Nanobody variants against a Turicibacter acyl-ACP thioesterase

The starting design is a 113-residue nanobody that sits across a short helix of Turicibacter acyl-ACP thioesterase, reaching a neighbouring strand and the loop after the helix. All structures and binding effects here, however plausible, are computed predictions rather than measurements.

Target sequence: MYQTRGRIRFSEIGEDGRLTLHHLINYFQDCSTFQLEDIGLGTDYFMQQDLAFYILSWQIEINRLPRLGEEIKVGTLIYDCRGMFGYRNYVLFGANDEVLAYANVCGCFLSVKTGSFVKLTIDEIEKYPIEPKWEMTYLPRKIKAPKAEKYMDAIRVSQFQIDTNGHMNNSQYVAIASEYLPAQIQVKQVRVEYKKAAKLGDCLVPTIARQEDIYYVTLCDQELNPYAIVAFQVE

Starting design: DVQLQASGGGSVQAGGSLRLSCVASQNIFGSYSSGWYRQVPGSQRERVALIYYDTTAYAGSVEGRFTISRDNAKNSIYLQMNNLKPEDSAVYYCRAKYGREYWGQGTQVTVSS

Folding the sequences together gives this model.
């Protein structure tokens, strides 16, 4: 398992002094970015092959979020490349390899030139270090949210939320959605399904629903078509 | 701690057939890329056939003559080799890539004209 080391920074914590959910995603995404760069399958390789990889979903299981100054390790592995889909795990470790959080990601490959889905050849798949998947309960990538109970005021996508790809950073959807959770709530699981990318100046209309111990925050356009569905399982 | 054992090699006349088998000590063939390579002394080991789930790939020199298959219940992959030619003579190695590379010890195939 490829690993990077870090220490929780002041800029990465929330009001409770712990790593925020969206910075957890940033740590995970950086770890896999570094892995691919280190093995020659990074940005230059993807440009040469006319490829992009778009994350379709997250499933994040949280035992605890680390505090400011904690030393951590981030681990990642690729466990499947099948059809147009890629599958990856992430693990956040504390001291003595305590498992703090772990995740499953599903994404897809597209041609940058055509925008069409790309199925990798076996020769292309052979370049990736396929490893045994992390032992966890795997949920479907698609989220069935109940009917919205509440519609919130629109939010406009700002420049600081935009990635090098010209779209809202995947972690920002979770940052926005987290604003609609009750104060002091303990999140045990985050699931995200990405439907379409938001661009600078787009309006996001958050909708909220609750079913049992799960809060659903769906970030919609002004016609109530979702950009992303975020499900938070509490307790 | 994963071991691969290749078998089924032997001597055959040109135009004949052989079936190679590779058995793993653990269930690994269902989850990642597996296949057969061959090596003639003094040459680099070359890829013959790969299998990953339902996708297969073959070296151009064996396409249409060789067929790779997998039996997950027996922790095995196979190489059916038909219409063998003298240039197919080599040591055949099975390989599995599961975090790292695992290789069988090889089985000799000799095709006489």
């Amino acid at each position: 398992m490829y690993q990077t080391r870090g220490r929780i920074r002041f800029s990465e914590i929330g009001e409770d002094g712990r790593l925020t959910l969206h910075h957890l995603i940033n740590y995970f995404q950086d770890c896999s970015t570094f892995q691919l760069e280190d093995i020659g399958l990074g940005t230059d390789y993807f440009m040469q092959q006319d490829l992009a990889f778009y994350i379709l979903s997250w499933q994040i299981e949280i035992n605890r979020l680390p505090r400011l100054g904690e030393e951590i390790k981030v681990g990642t592995l690729i466990y499947d490349c099948r059809g147009m889909f890629g599958y990856r795990n992430y693990v956040l470790f504390g001291a003595n390899d305590e498992v703090l959080a772990y995740a499953n990601v599903c994404g897809c490959f597209l041609s940058v030139k055509t925008g069409s889905f790309v199925k990798l050849t076996i020769d292309e798949i052979e370049k990736y270090p396929i490893e045994p998947k992390w032992e966890m309960t795997y949920l479907p990538r698609k989220i069935k949210a109940p009917k919205a109970e509440k519609y919130m005021d629109a939010i406009r996508v700002s420049q600081f939320q935009i990635d090098t790809n010209g779209h809202m950073n995947n972690s920002q959807y979770v940052a926005i959605a987290s604003e609609y959770l009750p104060a002091q709530i303990q999140v045990k699981q985050v699931r995200v399904e990405y439907k379409k990318a938001a661009k600078l100046g787009d309006c996001l209309v958050p909708t909220i629903a609750r079913q049992e111990d799960i809060y659903y925050v769906t970030l919609c356009d002004q016609e109530l078509n979702p950009y992303a569905i975020v499900a938070f399982q509490v307790e | 701690d994963v071991q691969l054992q290749a078998s089924g090699g032997g001597s055959v006349q040109a135009g004949g057939s052989l079936r190679l088998s590779c058995v793993a000590s653990q269930n690994i063939f269902g989850s990642y890329s597996s296949g057969w390579y061959r090596q003639v002394p003094g040459s680099q080991r070359e890829r013959v056939a790969l299998i990953y789930y339902d996708t297969t790939a073959y070296a151009g020199s064996v396409e249409g003559r060789f067929t790779i298959s997998r039996d997950n219940a027996k922790n095995s992959i196979y190489l059916q080799m038909n219409n063998l030619k003298p240039e197919d003579s080599a040591v055949y190695y099975c390989r599995a890539k599961y975090g790292r590379e695992y290789w069988g010890q090889g089985t000799q195939v000799t095709v006489s004209s």

Numbering is sequential along each chain, not by an antibody scheme. Target E126, on the helix, meets binder S33 in CDR1, L50 in CDR2, and R95 and K97 in CDR3, while framework R47 pairs with target D123. CDR2 also reaches the target strand at D80 to R82, and CDR3 lies along the target loop at I130 to P132. Each variant is made from the current lead and compared with it.

The first variant combines S33T, Y53R and T55D. Binder S33 hydrogen-bonds to target E126, Y53 bonds to target D80 and rests against R82, and T55 grazes target K119 and I122. What these replacements produce is essentially unaltered predicted binding, so the starting design stays. R53 and D55 form salt bridges with target D80 and K119, respectively. These gains may be offset by T33 losing the hydrogen bond and R53 lying near the like charge of target R82.

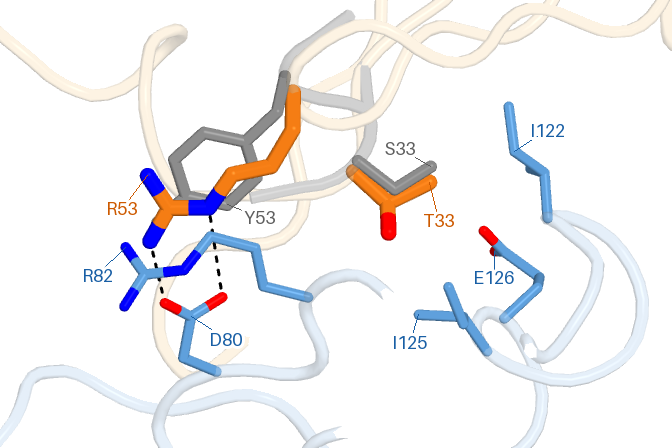
Y53R and S33T near target D80, R82 and E126, with old side chains gray, new ones orange and target residues blue. Dashes in these pictures mark polar contacts in a single prediction; the description keeps to bonds found in a majority of the models.

Next come S31A, Y32F, Y52E and Y53D. Binder S31 and Y32 lie by target I130. Y52 and Y53 both hydrogen-bond to target D80, and Y52 also bonds to the target C81 backbone and packs against I122 and I125. The model expects diminished binding and finds no reliable pose. Two carboxylates beside target D80 would plausibly be repelled.

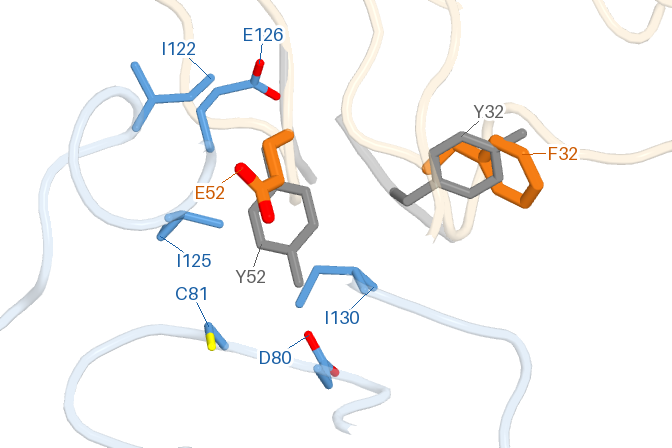
Y52E and Y32F overlaid on the earlier pose, near target D80, C81 and I130.

S33T and Y53R return as a pair, replacing the hydrogen-bond partners of target E126 and D80. On evaluation, they neither help nor hurt predicted binding. T33 again only packs, and R53 again pairs with target D80. The match with the first variant suggests that D55 adds little in this setting.

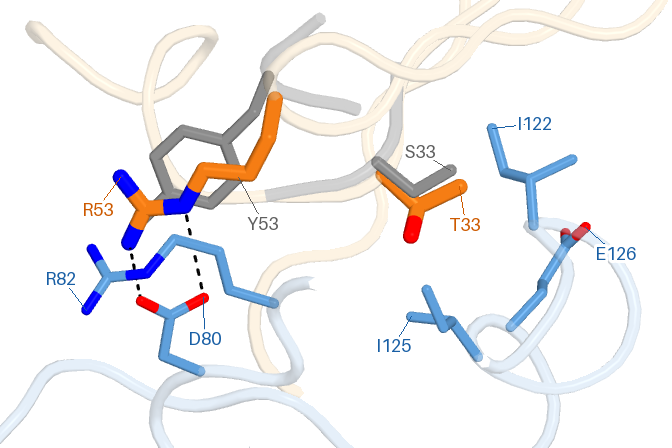
Y53R and S33T beside target D80, R82 and E126.

I28V and G30K, at CDR1 positions without steady target contact, accompany T55D at the edge of the site. Predicted binding rises, and this variant becomes the current lead. D55 forms a salt bridge with target K119, while V28 and K30 make no lasting contact. The bridge may help, but it showed no clear benefit earlier, so an indirect CDR1 effect is also possible.

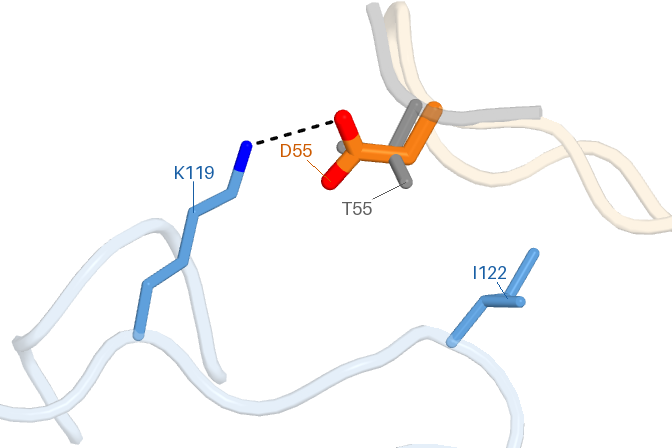
T55D beside target K119 and I122.

Y53F removes the hydroxyl facing target D80, and G99A adds a methyl where the CDR3 backbone hydrogen-bonds to the backbone of target I130. The prediction: a worse binder. F53 keeps its packing but loses its hydrogen bond, while A99 keeps the backbone link. Leaving target D80 short of a donor is a likely cost, though the loop may also prefer glycine.

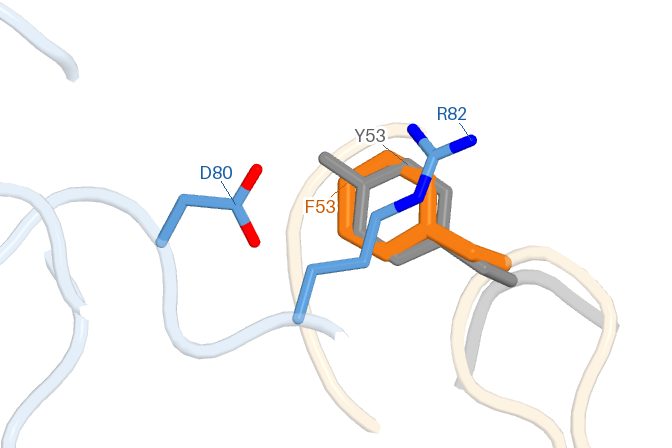
Y53F beside target D80 and R82.

Y32F, S33G and R95K alter a ring resting on target I130 and P132, plus a hydrogen bond and a salt bridge to target E126. What they produce in the model is weaker binding, with no dependable pose. Glycine lacks serine's hydroxyl and lysine cannot copy arginine's forked geometry, so the hold on target E126 may loosen.

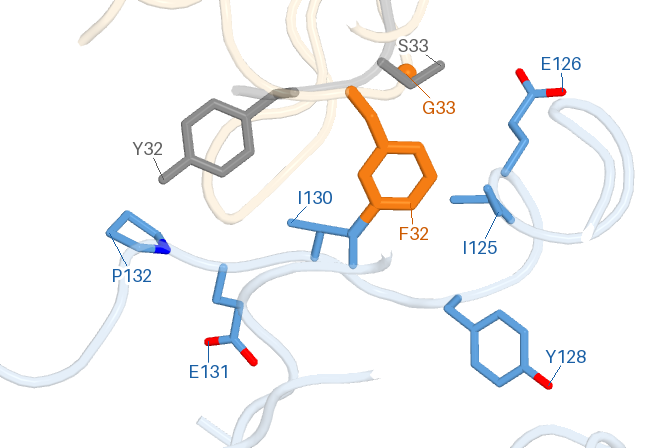
Y32F and S33G near target E126, I130 and P132.

The next variant carries Y52N, D55P, T56R and R95S. Binder Y52 spans the target's strand and helix, D55 and R95 pair with target K119 and E126, and T56 brushes target I122. Given these replacements, expected binding is greatly diminished. No clear placement emerges, plausibly because the central ring and both salt bridges go at once.

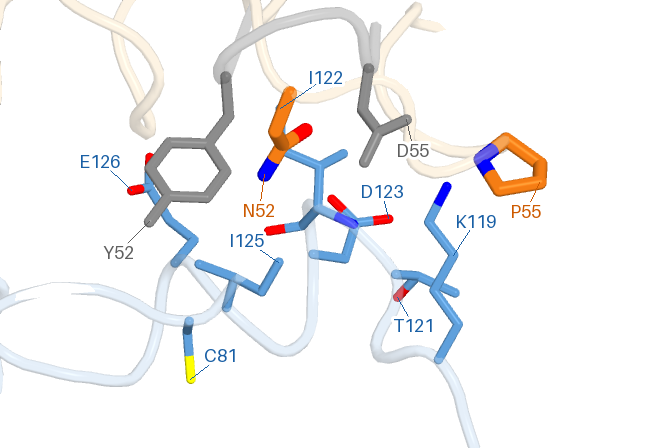
Y52N and D55P overlaid on the earlier pose, near target C81, K119 and I122.

S33R, K97R and Y98I follow. Binder S33 and K97 bond to the side chain and backbone of target E126, respectively, and Y98 rests on target P132. Computed binding drops sharply, and the pose is uncertain. Extra positive charge might suit a glutamate, but arginine may be too bulky for serine's place, and isoleucine gives up the ring against proline.

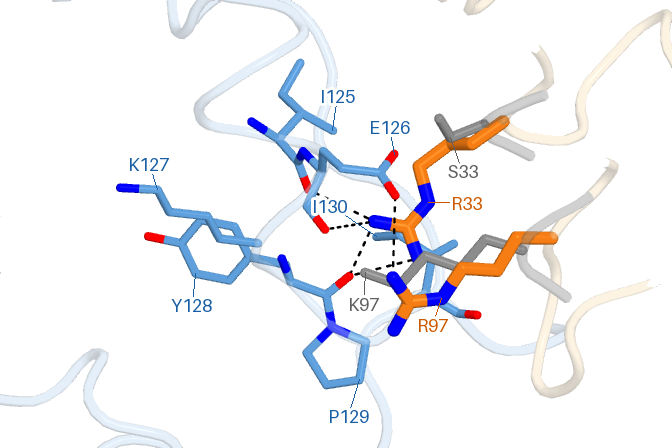
S33R and K97R near target E126, K127 and Y128.

S33T, at a hydrogen-bond partner of target E126, is now paired with A57G, where CDR2 skims target I122. The modelled result: a worse binder. T33 trades the bond for packing, and G57 remains marginal. That trade or a looser CDR2 could be responsible, but the contacts do not settle it.

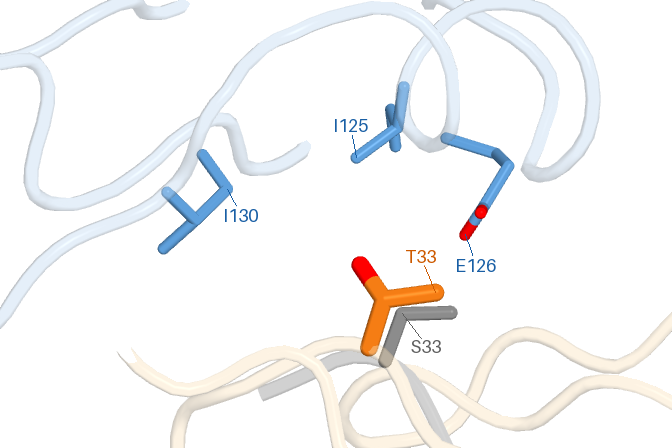
S33T near target I125, E126 and I130.

Y52F removes the hydroxyl bonded to target D80 and C81, while G99S changes the backbone partner of target I130. What the pair produces is weaker predicted binding. F52 retains the hydrophobic packing but loses both hydrogen bonds, and S99 keeps its backbone link. The hydroxyl probably matters, although the loss of glycine again clouds the reading.

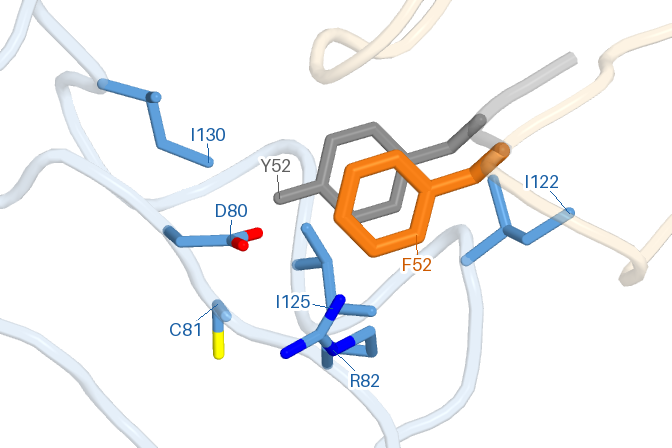
Y52F among target D80, C81, I122 and I125.

S31F, Y32G, Y53R and A57G come together. Binder S31 has no steady contact, Y32 lies on target I130 and P132, Y53 bonds to target D80, and A57 skims target I122. The model expects greatly improved binding, and all four enter the current lead. G32 gives up its contacts and F31 only brushes target I130, but binder Y52 and Y98 now pack against that isoleucine. R53 and K97 form salt bridges with target D80 and E126. Removing the Y32 ring may let its neighbours settle closer, though no replacement is isolated.

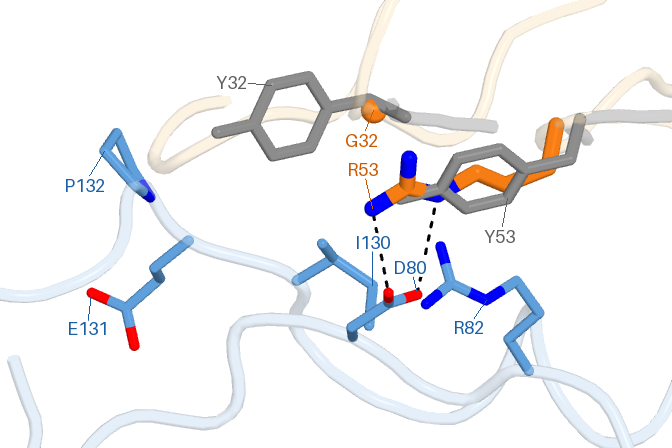
Y53R and Y32G near target D80, R82, I130 and P132.

L50D, Y52F, R95K and Y98K are next. Binder L50 packs against target I122 and E126, Y52 bonds to the strand, R95 pairs with target E126, and Y98 covers target I130 to P132. On evaluation, the set badly hurts predicted binding, leaving no trustworthy pose. An aspartate between a hydrophobic side chain and a glutamate seems especially unsuitable, but every replacement disturbs an established contact.

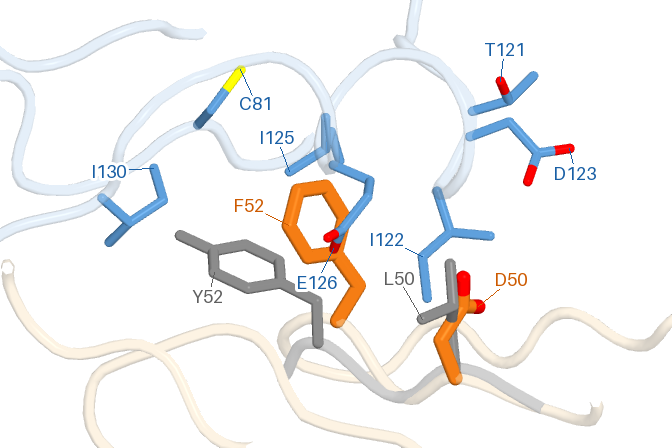
Y52F and L50D overlaid on the earlier pose, near target C81, I122 and E126.

S33T, facing target E126, now joins R100G, at a CDR3 position without steady contact. Modelled binding rises, and both pass into the current lead. T33 again swaps its bond for packing, and G100 makes no lasting contact. Binder Y52 shifts its packing from target I130 to C81, and binder K97 loses its salt bridge. These contacts do not explain the gain; glycine might relax CDR3.

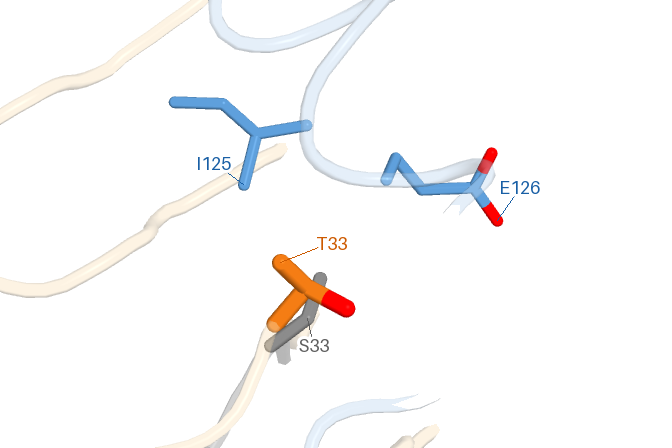
S33T beside target I125 and E126.

D55W, R95Y and K97F introduce aromatic rings. Binder D55 now only grazes target K119 and I122, while R95 and K97 hold the side chain and backbone of target E126. The prediction: a far worse binder, with no settled pose. Exchanging the glutamate's positive neighbours for bulky neutral rings is the likeliest cause.

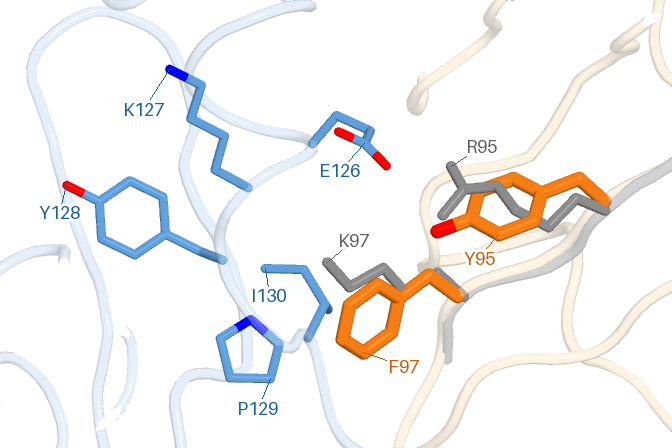
K97F and R95Y overlaid on the earlier pose, near target E126 to I130.

F31N and G99L change a ring that brushes target I130 and the glycine bonded to its backbone. What they produce is much weaker predicted binding. N31 remains peripheral, while L99 touches target P132 but loses the backbone bond. Binder L50 gains contact with target D123, and binder R53 leaves target R82, suggesting that leucine's bulk shifts the whole nanobody.

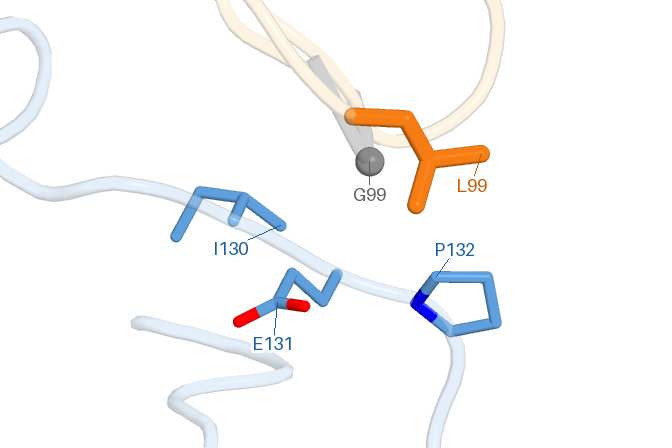
G99L beside target I130, E131 and P132.

The best design carries I28V, G30K, S31F, Y32G, S33T, Y53R, T55D, A57G and R100G. It has a confidently modelled interface and is predicted to bind far better than the start.

Final design: DVQLQASGGGSVQAGGSLRLSCVASQNVFKFGTSGWYRQVPGSQRERVALIYRDDTGYAGSVEGRFTISRDNAKNSIYLQMNNLKPEDSAVYYCRAKYGGEYWGQGTQVTVSS

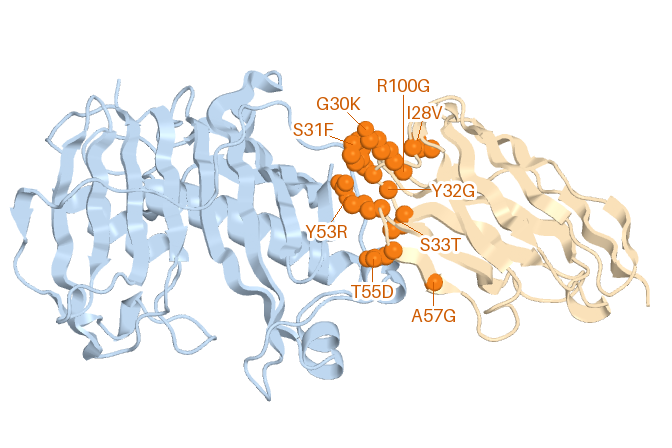
The final complex, with the target pale blue, the binder pale orange and side chains that differ from the start as orange spheres.

The predictions favor a binder that meets the target's acidic helix with R95, K97 and the never-varied R47, and lays hydrophobic L50 against target I122. At the strand, they favor tyrosine at binder position 52, for both packing and hydrogen bonds, and a donor to target D80 at 53, either tyrosine or arginine. Along the target loop, they favor aromatic Y98 and a backbone bond from G99, perhaps helped by a small residue at binder position 32. S33T, T55D and A57G have no demonstrated benefit alone. Judging from combined replacements, the things to avoid are acids at binder positions 50, 52 and 53, loss of the Y52 hydroxyl, any substitute for R95, bulk at 33, and a side chain at 99.